Mutating a nanobody against the thioesterase PaaI

The nanobody in this study covers a patch of the acyl-coenzyme A thioesterase PaaI, from Pseudomonadota, where an N-terminal helix lies beside several β-strands and their connecting loops. This surface mixes glutamines and charged groups with nonpolar side chains.

Target sequence: MDADQIAQACAQQMFSHDNVSRTMGMEIVHMACRQSEVTMRVTAEMLNGHQTCHGGQIFSLADSAFAFACNSENESAVASACSIDFLRPAKENDVLTARAQALHQGRRVGIYIVNITNQNQELVAIFKGNSARLNQAVLPPDQRSDS

Starting nanobody: EVQLVESGGGLVQPGGSLRLSCAASGFTDIISIYSWVRQAPGKGLEWIGRISSTGITRYNPSLKSLVTISRDNSKNTLYLQMNSLRAEDTATYYCARHDPRSDPALLETVEGLAYWGQGTTVTVSS

The predicted pose of the binder on its target:
């Protein structure tokens, strides 16, 4: 597998066990080495008392996109620090897209930025995540295509 | 090289059920999103629903109770199960693959679809 195929396999493996991302209706649209693109529609259950999407829901979308990107080289990694800036409210039925990419990836520490846009391509939030590699693989041993 | 081939269309009585298949070949990406789309005679394209490589489905709200989309990744095959068919469900049914370069906001439209099959015709008639 090339680097982008490895990224896709890692994300599919992680997503299959990711109850938060699945139940929130997140969908992986694109994977490449150190990059991810994940979407989520804002549901009524995600709204705060001001009828806008709760910031924690937007954070969760960004965090999932970050996780897929920083684990994309089959080097298991966890978040060590994350921050988010909210720039525009999101409303019910908005389709949010989180696009993660590496700003830096060393041997153990990565820094990733995630831009979150709505269906009009307007910037809703910017997320920065610091990752730490665990010296473990994401994929099970001997994982190959069966076709 | 890449190909989508629909099958399973035909004549069915009102109230009946039908399962359409779409065989995908030549695509190398593991992450993929496919849609079913239909076009009734003299009408525009109507998006039915989509399925991701991980099994997440979304449906056109007007059709949600009538259809189920599934996929078998080991066979590279998509399915559209239709139940309680009515005369207005007479159409050509297409499977199509989402363009990974298009805006994800287009996932529930026909505009985000890059590769199309040739379609299979379903006729609901006594």
């Amino acid at each position: 597998m090339d680097a982008d195929q490895i990224a896709q396999a890692c994300a599919q493996q992680m997503f299959s066990h990711d109850n938060v991302s699945r139940t929130m209706g997140m969908e992986i649209v694109h994977m490449a080495c150190r990059q991810s693109e994940v979407t989520m529609r804002v549901t009524a259950e995600m709204l705060n008392g001001h009828q806008t999407c709760h910031g924690g829901q937007i954070f969760s979308l960004a965090d999932s996109a970050f996780a897929f990107a920083c684990n994309s080289e089959n080097e298991s990694a966890v978040a060590s620090a994350c921050s988010i800036d909210f720039l525009r409210p999101a409303k019910e039925n908005d389709v949010l897209t989180a696009r993660a990419q590496a700003l830096h990836q060393g041997r153990r520490v990565g820094i990733y930025i995630v831009n979150i846009t709505n269906q009009n391509q307007e910037l809703v939030a910017i997320f920065k995540g610091n990752s730490a590699r665990l010296n473990q693989a994401v994929l099970p041993p001997d994982q190959r295509s069966d076709s | 090289e890449v190909q989508l081939v629909e099958s399973g269309g035909g004549l069915v009585q009102p109230g009946g059920s039908l399962r359409l298949s779409c065989a995908a070949s030549g695509f190398t990406d593991i992450i993929s999103i496919y849609s079913w789309v239909r076009q009734a005679p003299g009408k525009g394209l109507e998006w039915i629903g989509r399925i991701s490589s991980t099994g997440i489905t979304r449906y056109n709200p007007s059709l949600k109770s009538l259809v189920t989309i599934s996929r078998d990744n080991s066979k590279n095959t998509l399915y559209l199960q239709m139940n309680s068919l009515r005369a207005e469900d007479t159409a050509t049914y297409y499977c199509a693959r989402h363009d990974p370069r298009s805006d994800p906001a287009l996932l529930e439209t026909v505009e985000g679809l890059a590769y199309w099959g040739q379609g299979t015709t379903v006729t609901v008639s006594s």

Residues are numbered sequentially along each chain, not by an antibody scheme. Every structure and outcome here is a computed view of the interface, not a laboratory measurement. Each trial mutates the parent, meaning the best nanobody so far, and is judged against it.

1. Q: Does L107->Q, in CDR3, show enhanced predicted affinity over the parent?
A: No, diminished. The binder's L107 lightly brushes the target's E27, V29 and T39, and with glutamine there the nanobody cannot be placed reliably. A nonpolar side chain may help shape the loop or cover the target's V29, although such faint contacts leave the cause uncertain. L107 stays.

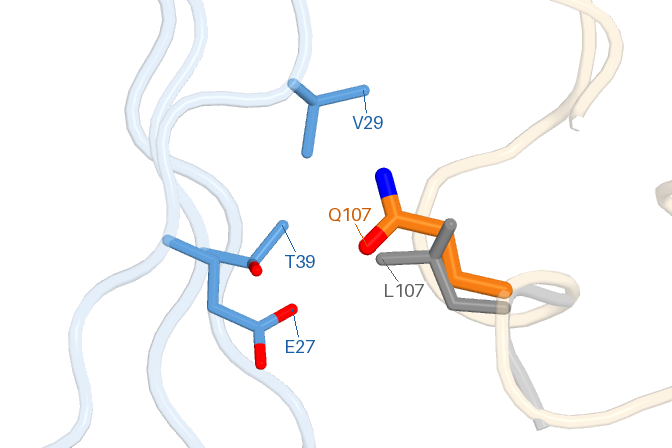
L107->Q laid onto the parent's pose, with the old side chain in gray, the new one in orange and the target's E27, V29 and T39 in blue. In every panel, a dashed line is a polar contact in that particular model; some don't hold up in repeat predictions, and the text doesn't count them.

2. Q: If we swap in P104->W, in CDR3, is the binder expected to hold onto the target any differently?
A: Yes, it is predicted to lose hold. The binder's P104 rests against the target's strand residues V29, E37, T39 and T97, whereas the variant has no convincing bound arrangement. Tryptophan may be too bulky for this seat, and it gives up proline's restraint on the backbone. P104 stays.

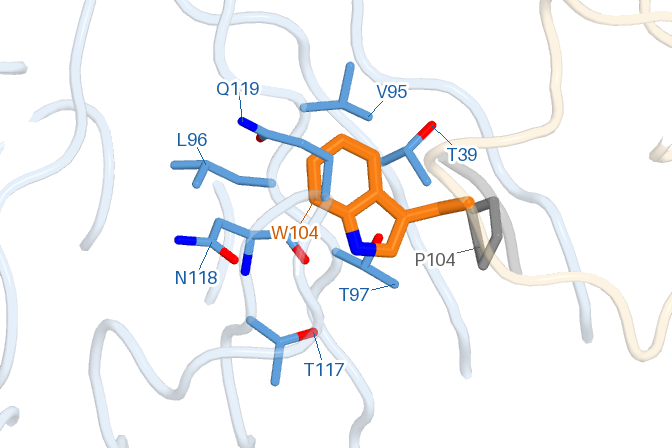
P104->W laid onto the parent's pose, near target residues including T39, V95, T97 and Q119.

3. Q: Pick the word for predicted binding after I31->T, in CDR1: stronger or weaker?
A: Weaker. The binder's I31 hydrogen-bonds through its backbone to the target's Q8 and nestles against Q8, I28 and M31. Threonine keeps the branched shape but is smaller and polar, probably a poor match for this largely greasy spot. No dependable complex emerges, and the mutation is dropped.

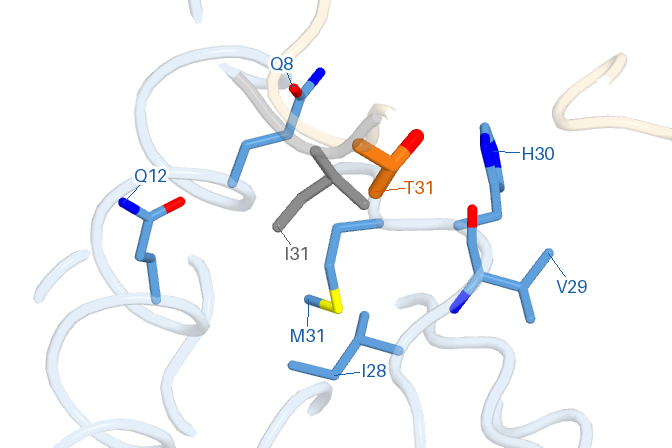
I31->T laid onto the parent's pose, near target residues including Q8, I28 and M31.

4. Q: Do D29->F and I33->V in CDR1, with P100->G in CDR3, enhance predicted affinity?
A: No, they diminish it. In the parent, D29 lies against the target's Q8 and hydrogen-bonds to it, while I33 and P100 only graze the target's strands. Phenylalanine cannot make that side-chain bond, valine offers less surface, and glycine may loosen the loop. The variant's placement is uncertain, and no single mutation can be blamed. None is kept.

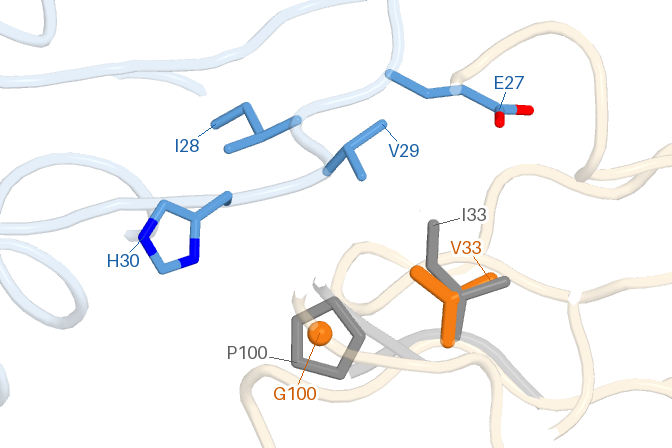
P100->G and I33->V laid onto the parent's pose, with the target's E27, I28, V29 and H30.

5. Q: With I31->H in CDR1, does the modelled binder hold on any differently?
A: Yes, its predicted hold weakens. Isoleucine's fit against the target's Q8, I28 and M31 gives way to a complex too uncertain to interpret. Histidine is flat and polar, so this result, like the one for threonine, suggests a site suited to an aliphatic side chain. The parent is unchanged.

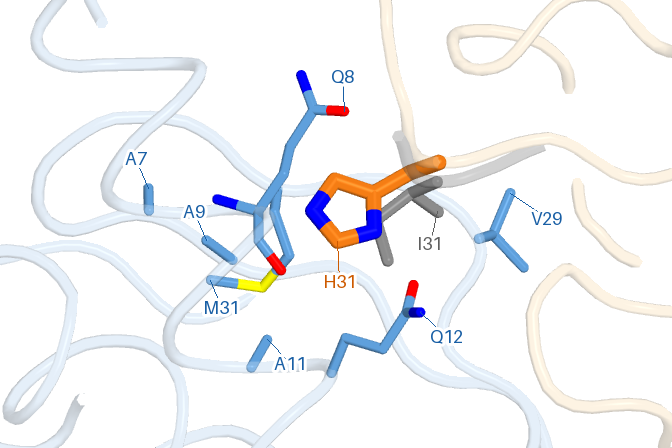
I31->H laid onto the parent's pose, near target residues including Q8, Q12, V29 and M31.

6. Q: Is binding computed to be stronger or weaker with D103->N, in CDR3?
A: Stronger. The binder's D103 hydrogen-bonds to the target's Q121, while asparagine only skims Q119 and Q121, so the contacts do not explain the gain. One possibility is that a neutral amide is easier to bring against this target loop than a charged carboxylate, which is costly to remove from water. The variant becomes the parent.

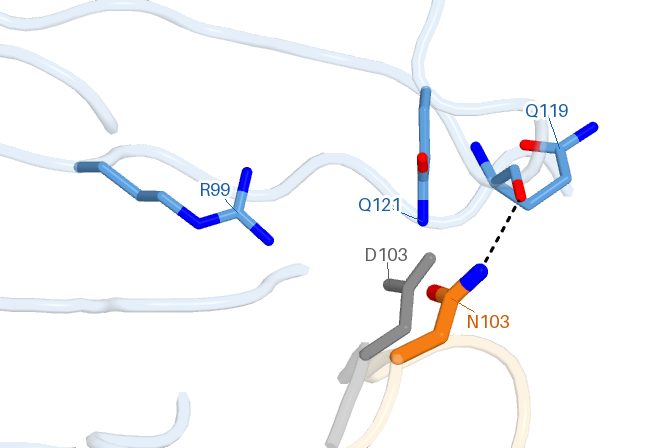
D103->N beside the target's R99, Q119 and Q121.

7. Q: Does P104->A, in CDR3, enhance predicted affinity over the new parent?
A: No, it diminishes it. Here proline leans on the target's T97, and alanine meets T39 instead. A hydrogen bond from the binder's S53 to the target's Q12 also disappears. Since both a small and a large replacement fare worse, proline's particular shape or rigidity probably matters. P104 is retained.

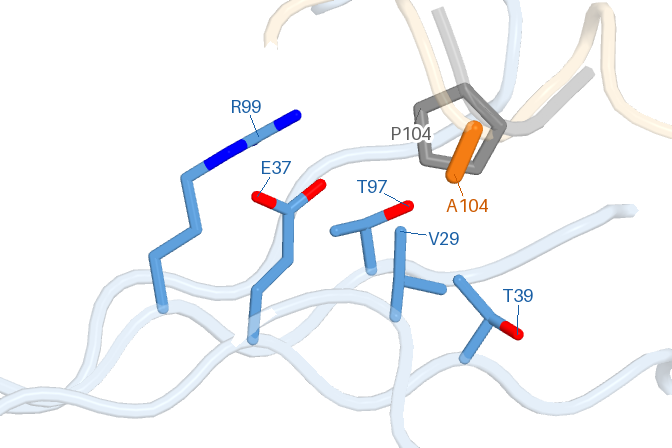
P104->A with the target's V29, E37, T39, T97 and R99.

8. Q: If we swap in I31->W, R50->K and P100->N, one in each CDR, does the predicted hold change?
A: Yes, it is expected to loosen. The parent's I31 sits against the target's Q8 and I28, its R50 forms a salt bridge with the target's E27, and its P100 makes only glancing contact. The variant finds no trustworthy position. Tryptophan may crowd the site, and lysine keeps the charge but has less reach than arginine, though the three effects cannot be separated. All are discarded.

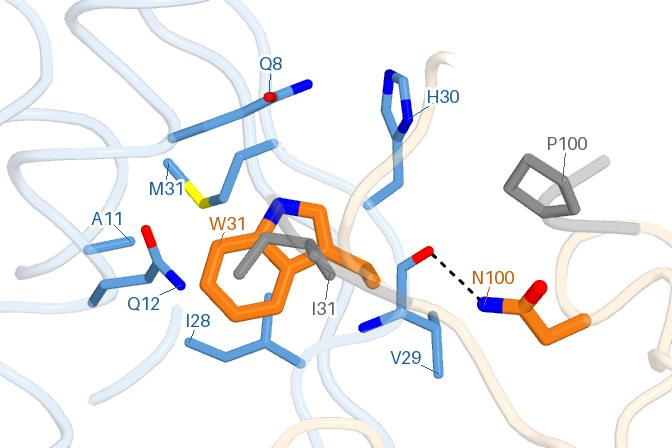
I31->W and P100->N near target residues including Q8, I28, H30 and M31.

9. Q: Pick the word for modelled binding after H98->W, in CDR3: stronger or weaker?
A: Stronger. Both side chains make only marginal contact with the target's V29, so the interface offers no direct explanation. The larger ring may support CDR3 from within the nanobody. W98 joins N103 in the parent.

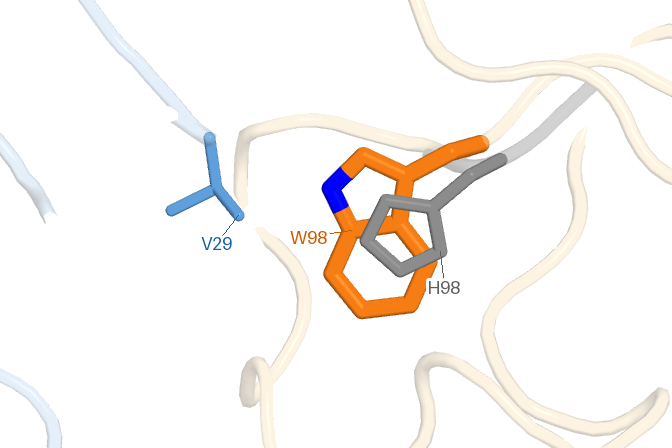
H98->W beside the target's V29.

10. Q: Does T54->N in CDR2, with P100->Y and E108->D in CDR3, give enhanced predicted affinity?
A: Yes, enhanced. The binder's T54 touches the target's Q12 and F15, and asparagine retains F15. Where proline grazes the target's V29, H30 and E37, tyrosine settles against H30. Neither acid at binder position 108 has a lasting target contact. Contact between the tyrosine and histidine rings is a plausible contributor, but this trial cannot assign the credit. All three mutations are carried forward.

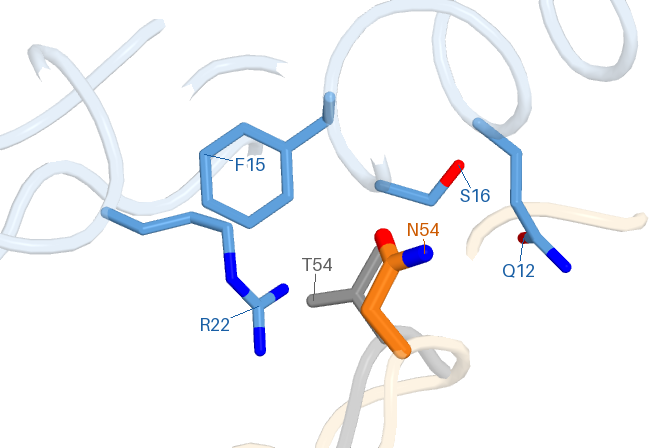
T54->N with the target's Q12, F15, S16 and R22.

11. Q: If we swap in Y100->V, in CDR3, does the modelled binder hold on any differently?
A: Yes, it is predicted to lose much of its hold. Tyrosine lies against the target's H30, while valine scarcely reaches V29 and H30. A new contact between the binder's I30 and the target's Q12 does not compensate. This single change suggests that tyrosine's reach or ring matters in this parent, so Y100 stays.

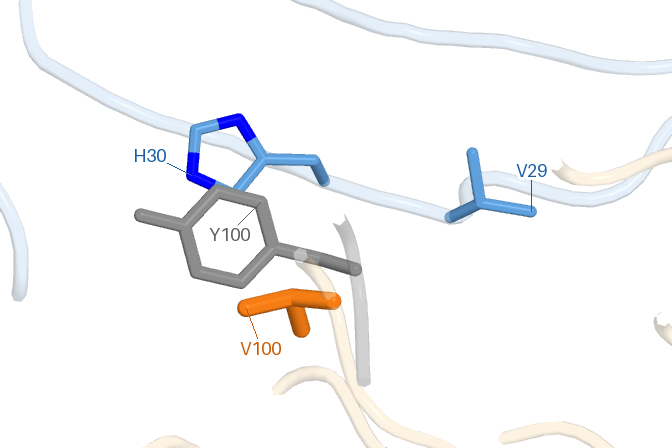
Y100->V beside the target's V29 and H30.

12. Q: Is predicted binding stronger or weaker with L107->W, in CDR3?
A: Far weaker. Leucine only skims the target's V29 and T39, whereas tryptophan presses on E27 and V29. The binder's I31 and P104 also gain contact with the target's V29 and V95, respectively. However, the binder's I30 parts from the target's A9, and I31 loses its backbone hydrogen bond to the target's Q8. The bulky ring may shift the nanobody toward the strands at the expense of its grip on the helix. L107 stays.

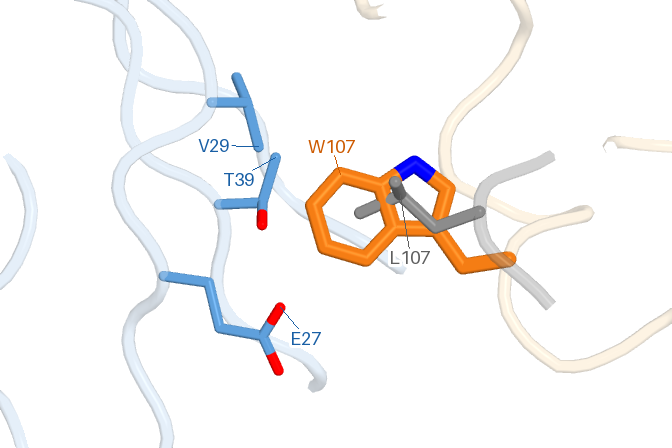
L107->W with the target's E27, V29 and T39.

13. Q: Do R50->D and S53->T in CDR2, with A105->M in CDR3, enhance computed affinity?
A: No, they greatly diminish it. In the parent, R50 pairs with the target's E27, S53 hydrogen-bonds to the target's Q12, and A105 fits against the target's V95 and Q119. The variant yields no credible complex. Aspartate would be expected to repel E27, and the other two mutations add bulk at existing contacts, but their shares of the loss are unknown. None is kept.

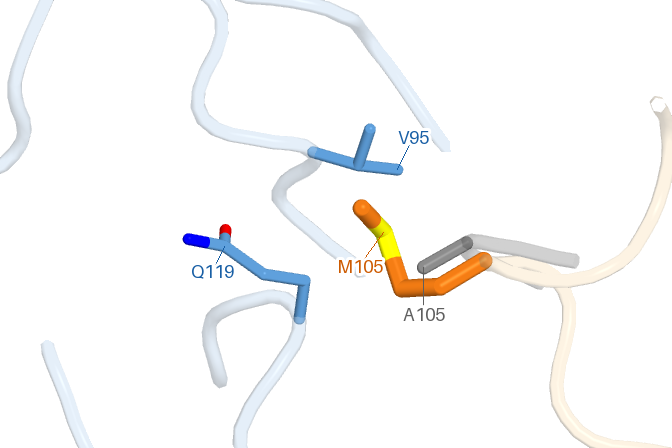
A105->M laid onto the parent's pose, with the target's V95 and Q119.

14. Q: With I31->V in CDR1, is the binder expected to hold on any differently?
A: Yes, its predicted hold falls sharply. Valine still meets the target's Q8 and I28, but lacks isoleucine's contact with M31 and its backbone hydrogen bond to Q8. Being nonpolar is apparently not enough: isoleucine's extra carbon may fill the site and help seat the backbone. I31 remains.

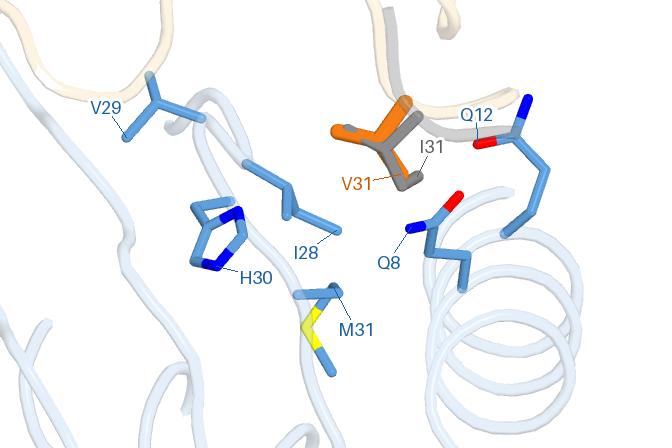
I31->V near target residues including Q8, I28 and M31.

15. Q: Pick the word for predicted binding after W98->T, in CDR3: stronger or weaker?
A: Much weaker. Threonine loses even tryptophan's faint contact with the target's V29. The binder's R58 gains contact with the target's R41, but the hydrogen bond that this parent's N103 makes to the backbone of the target's Q119 disappears. Tryptophan outperforms both histidine and threonine, consistent with a large ring bracing CDR3. W98 stays.

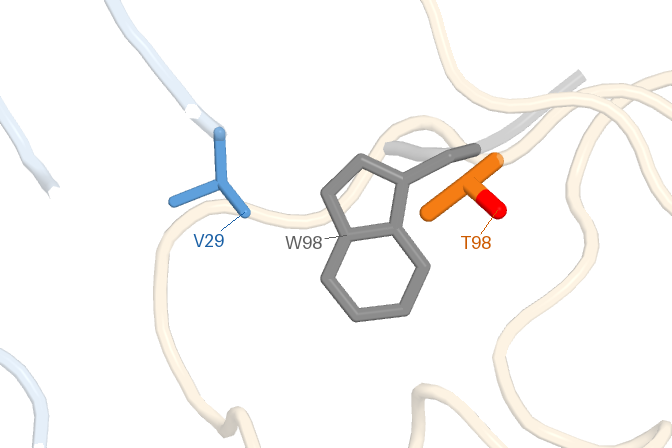
W98->T beside the target's V29.

16. Q: Does T28->N, in CDR1, show enhanced predicted affinity over the parent?
A: No, comparable. Either residue makes a backbone hydrogen bond to the target's Q5, which may explain why the side chain matters little. The binder's D29 loses its hydrogen bond and packing with the target's Q8 at no clear cost. The parent keeps T28.

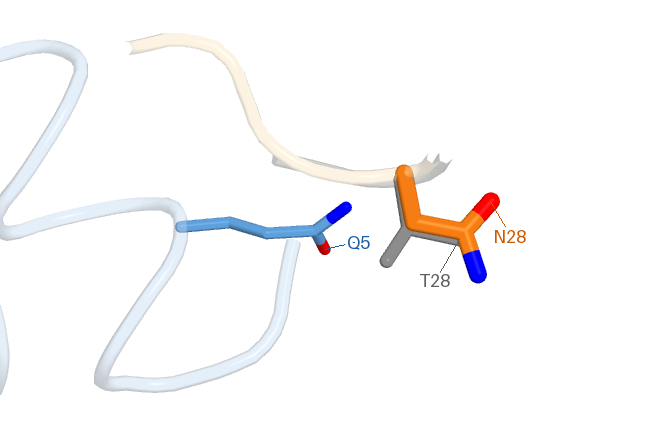
T28->N beside the target's Q5.

17. Q: If we swap in N54->L, in CDR2, does the predicted hold change?
A: Not really; it is about the same. Asparagine rests on the target's F15, and leucine reaches Q12 as well, while the binder's D29 loses its hydrogen bond to the target's Q8. These changes may offset each other, or both may be minor. The parent keeps N54.

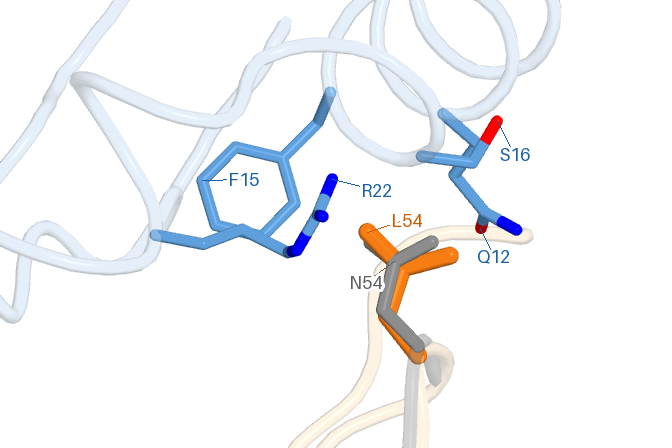
N54->L with the target's Q12, F15, S16 and R22.

18. Q: Is modelled binding stronger or weaker with I33->L, I56->V and N103->T, one in each CDR?
A: Far weaker. The parent's I33 meets the target's V29, its I56 covers the target's F15 and E27, and its N103 bonds to the backbone of the target's Q119. The variant cannot be positioned with confidence. Altered branching or shorter reach could disturb any of these contacts, and the trial does not tell them apart. The parent stands.

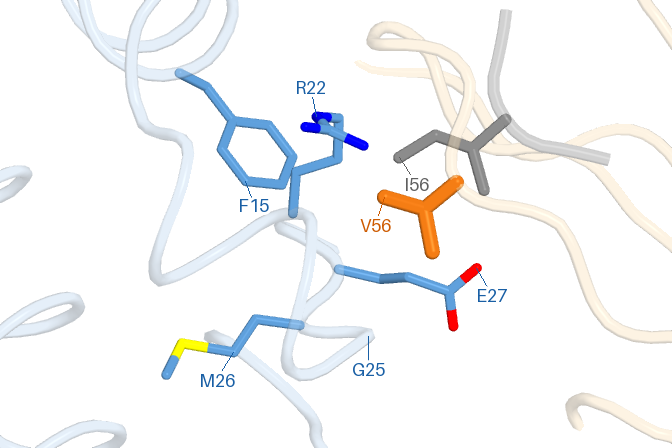
I56->V near target residues including F15, R22 and E27.

The best design comes from trial 10 and carries T54->N, H98->W, P100->Y, D103->N and E108->D. It is predicted to bind far better than the starting nanobody, with moderate confidence in the modelled interface.

Final sequence: EVQLVESGGGLVQPGGSLRLSCAASGFTDIISIYSWVRQAPGKGLEWIGRISSNGITRYNPSLKSLVTISRDNSKNTLYLQMNSLRAEDTATYYCARWDYRSNPALLDTVEGLAYWGQGTTVTVSS

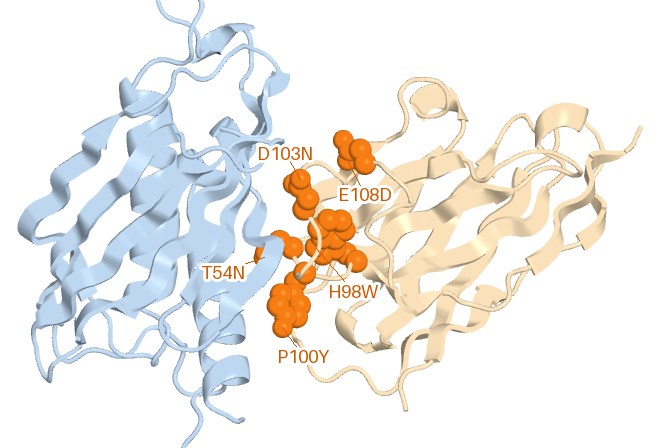
The whole final complex, with the target pale blue, the binder pale orange and the side chains that differ from the start as orange spheres.

Along the target's helix, the predictions favor a CDR1 whose backbone hydrogen-bonds to Q5 and Q8. Isoleucine is preferred at binder position 31, where it also reaches the target's I28 and M31. In CDR2, the best design pairs R50 with the target's E27, S53 with the target's Q12 and I56 with the target's F15, although these binder residues are only tested in groups. Binder position 28 tolerates threonine or asparagine, and position 54 asparagine or leucine.

In CDR3, the predictions favor tryptophan at 98, perhaps as internal support, and tyrosine at 100 against the target's H30. They also favor neutral asparagine at 103 beside the target's Q119, proline at 104 on the target's T39 and T97, and leucine at 107. They argue against shorter or polar side chains at 31, small ones at 98, valine at 100, replacing the proline at 104, and added bulk that gains contact with the strands while giving up contact with the helix.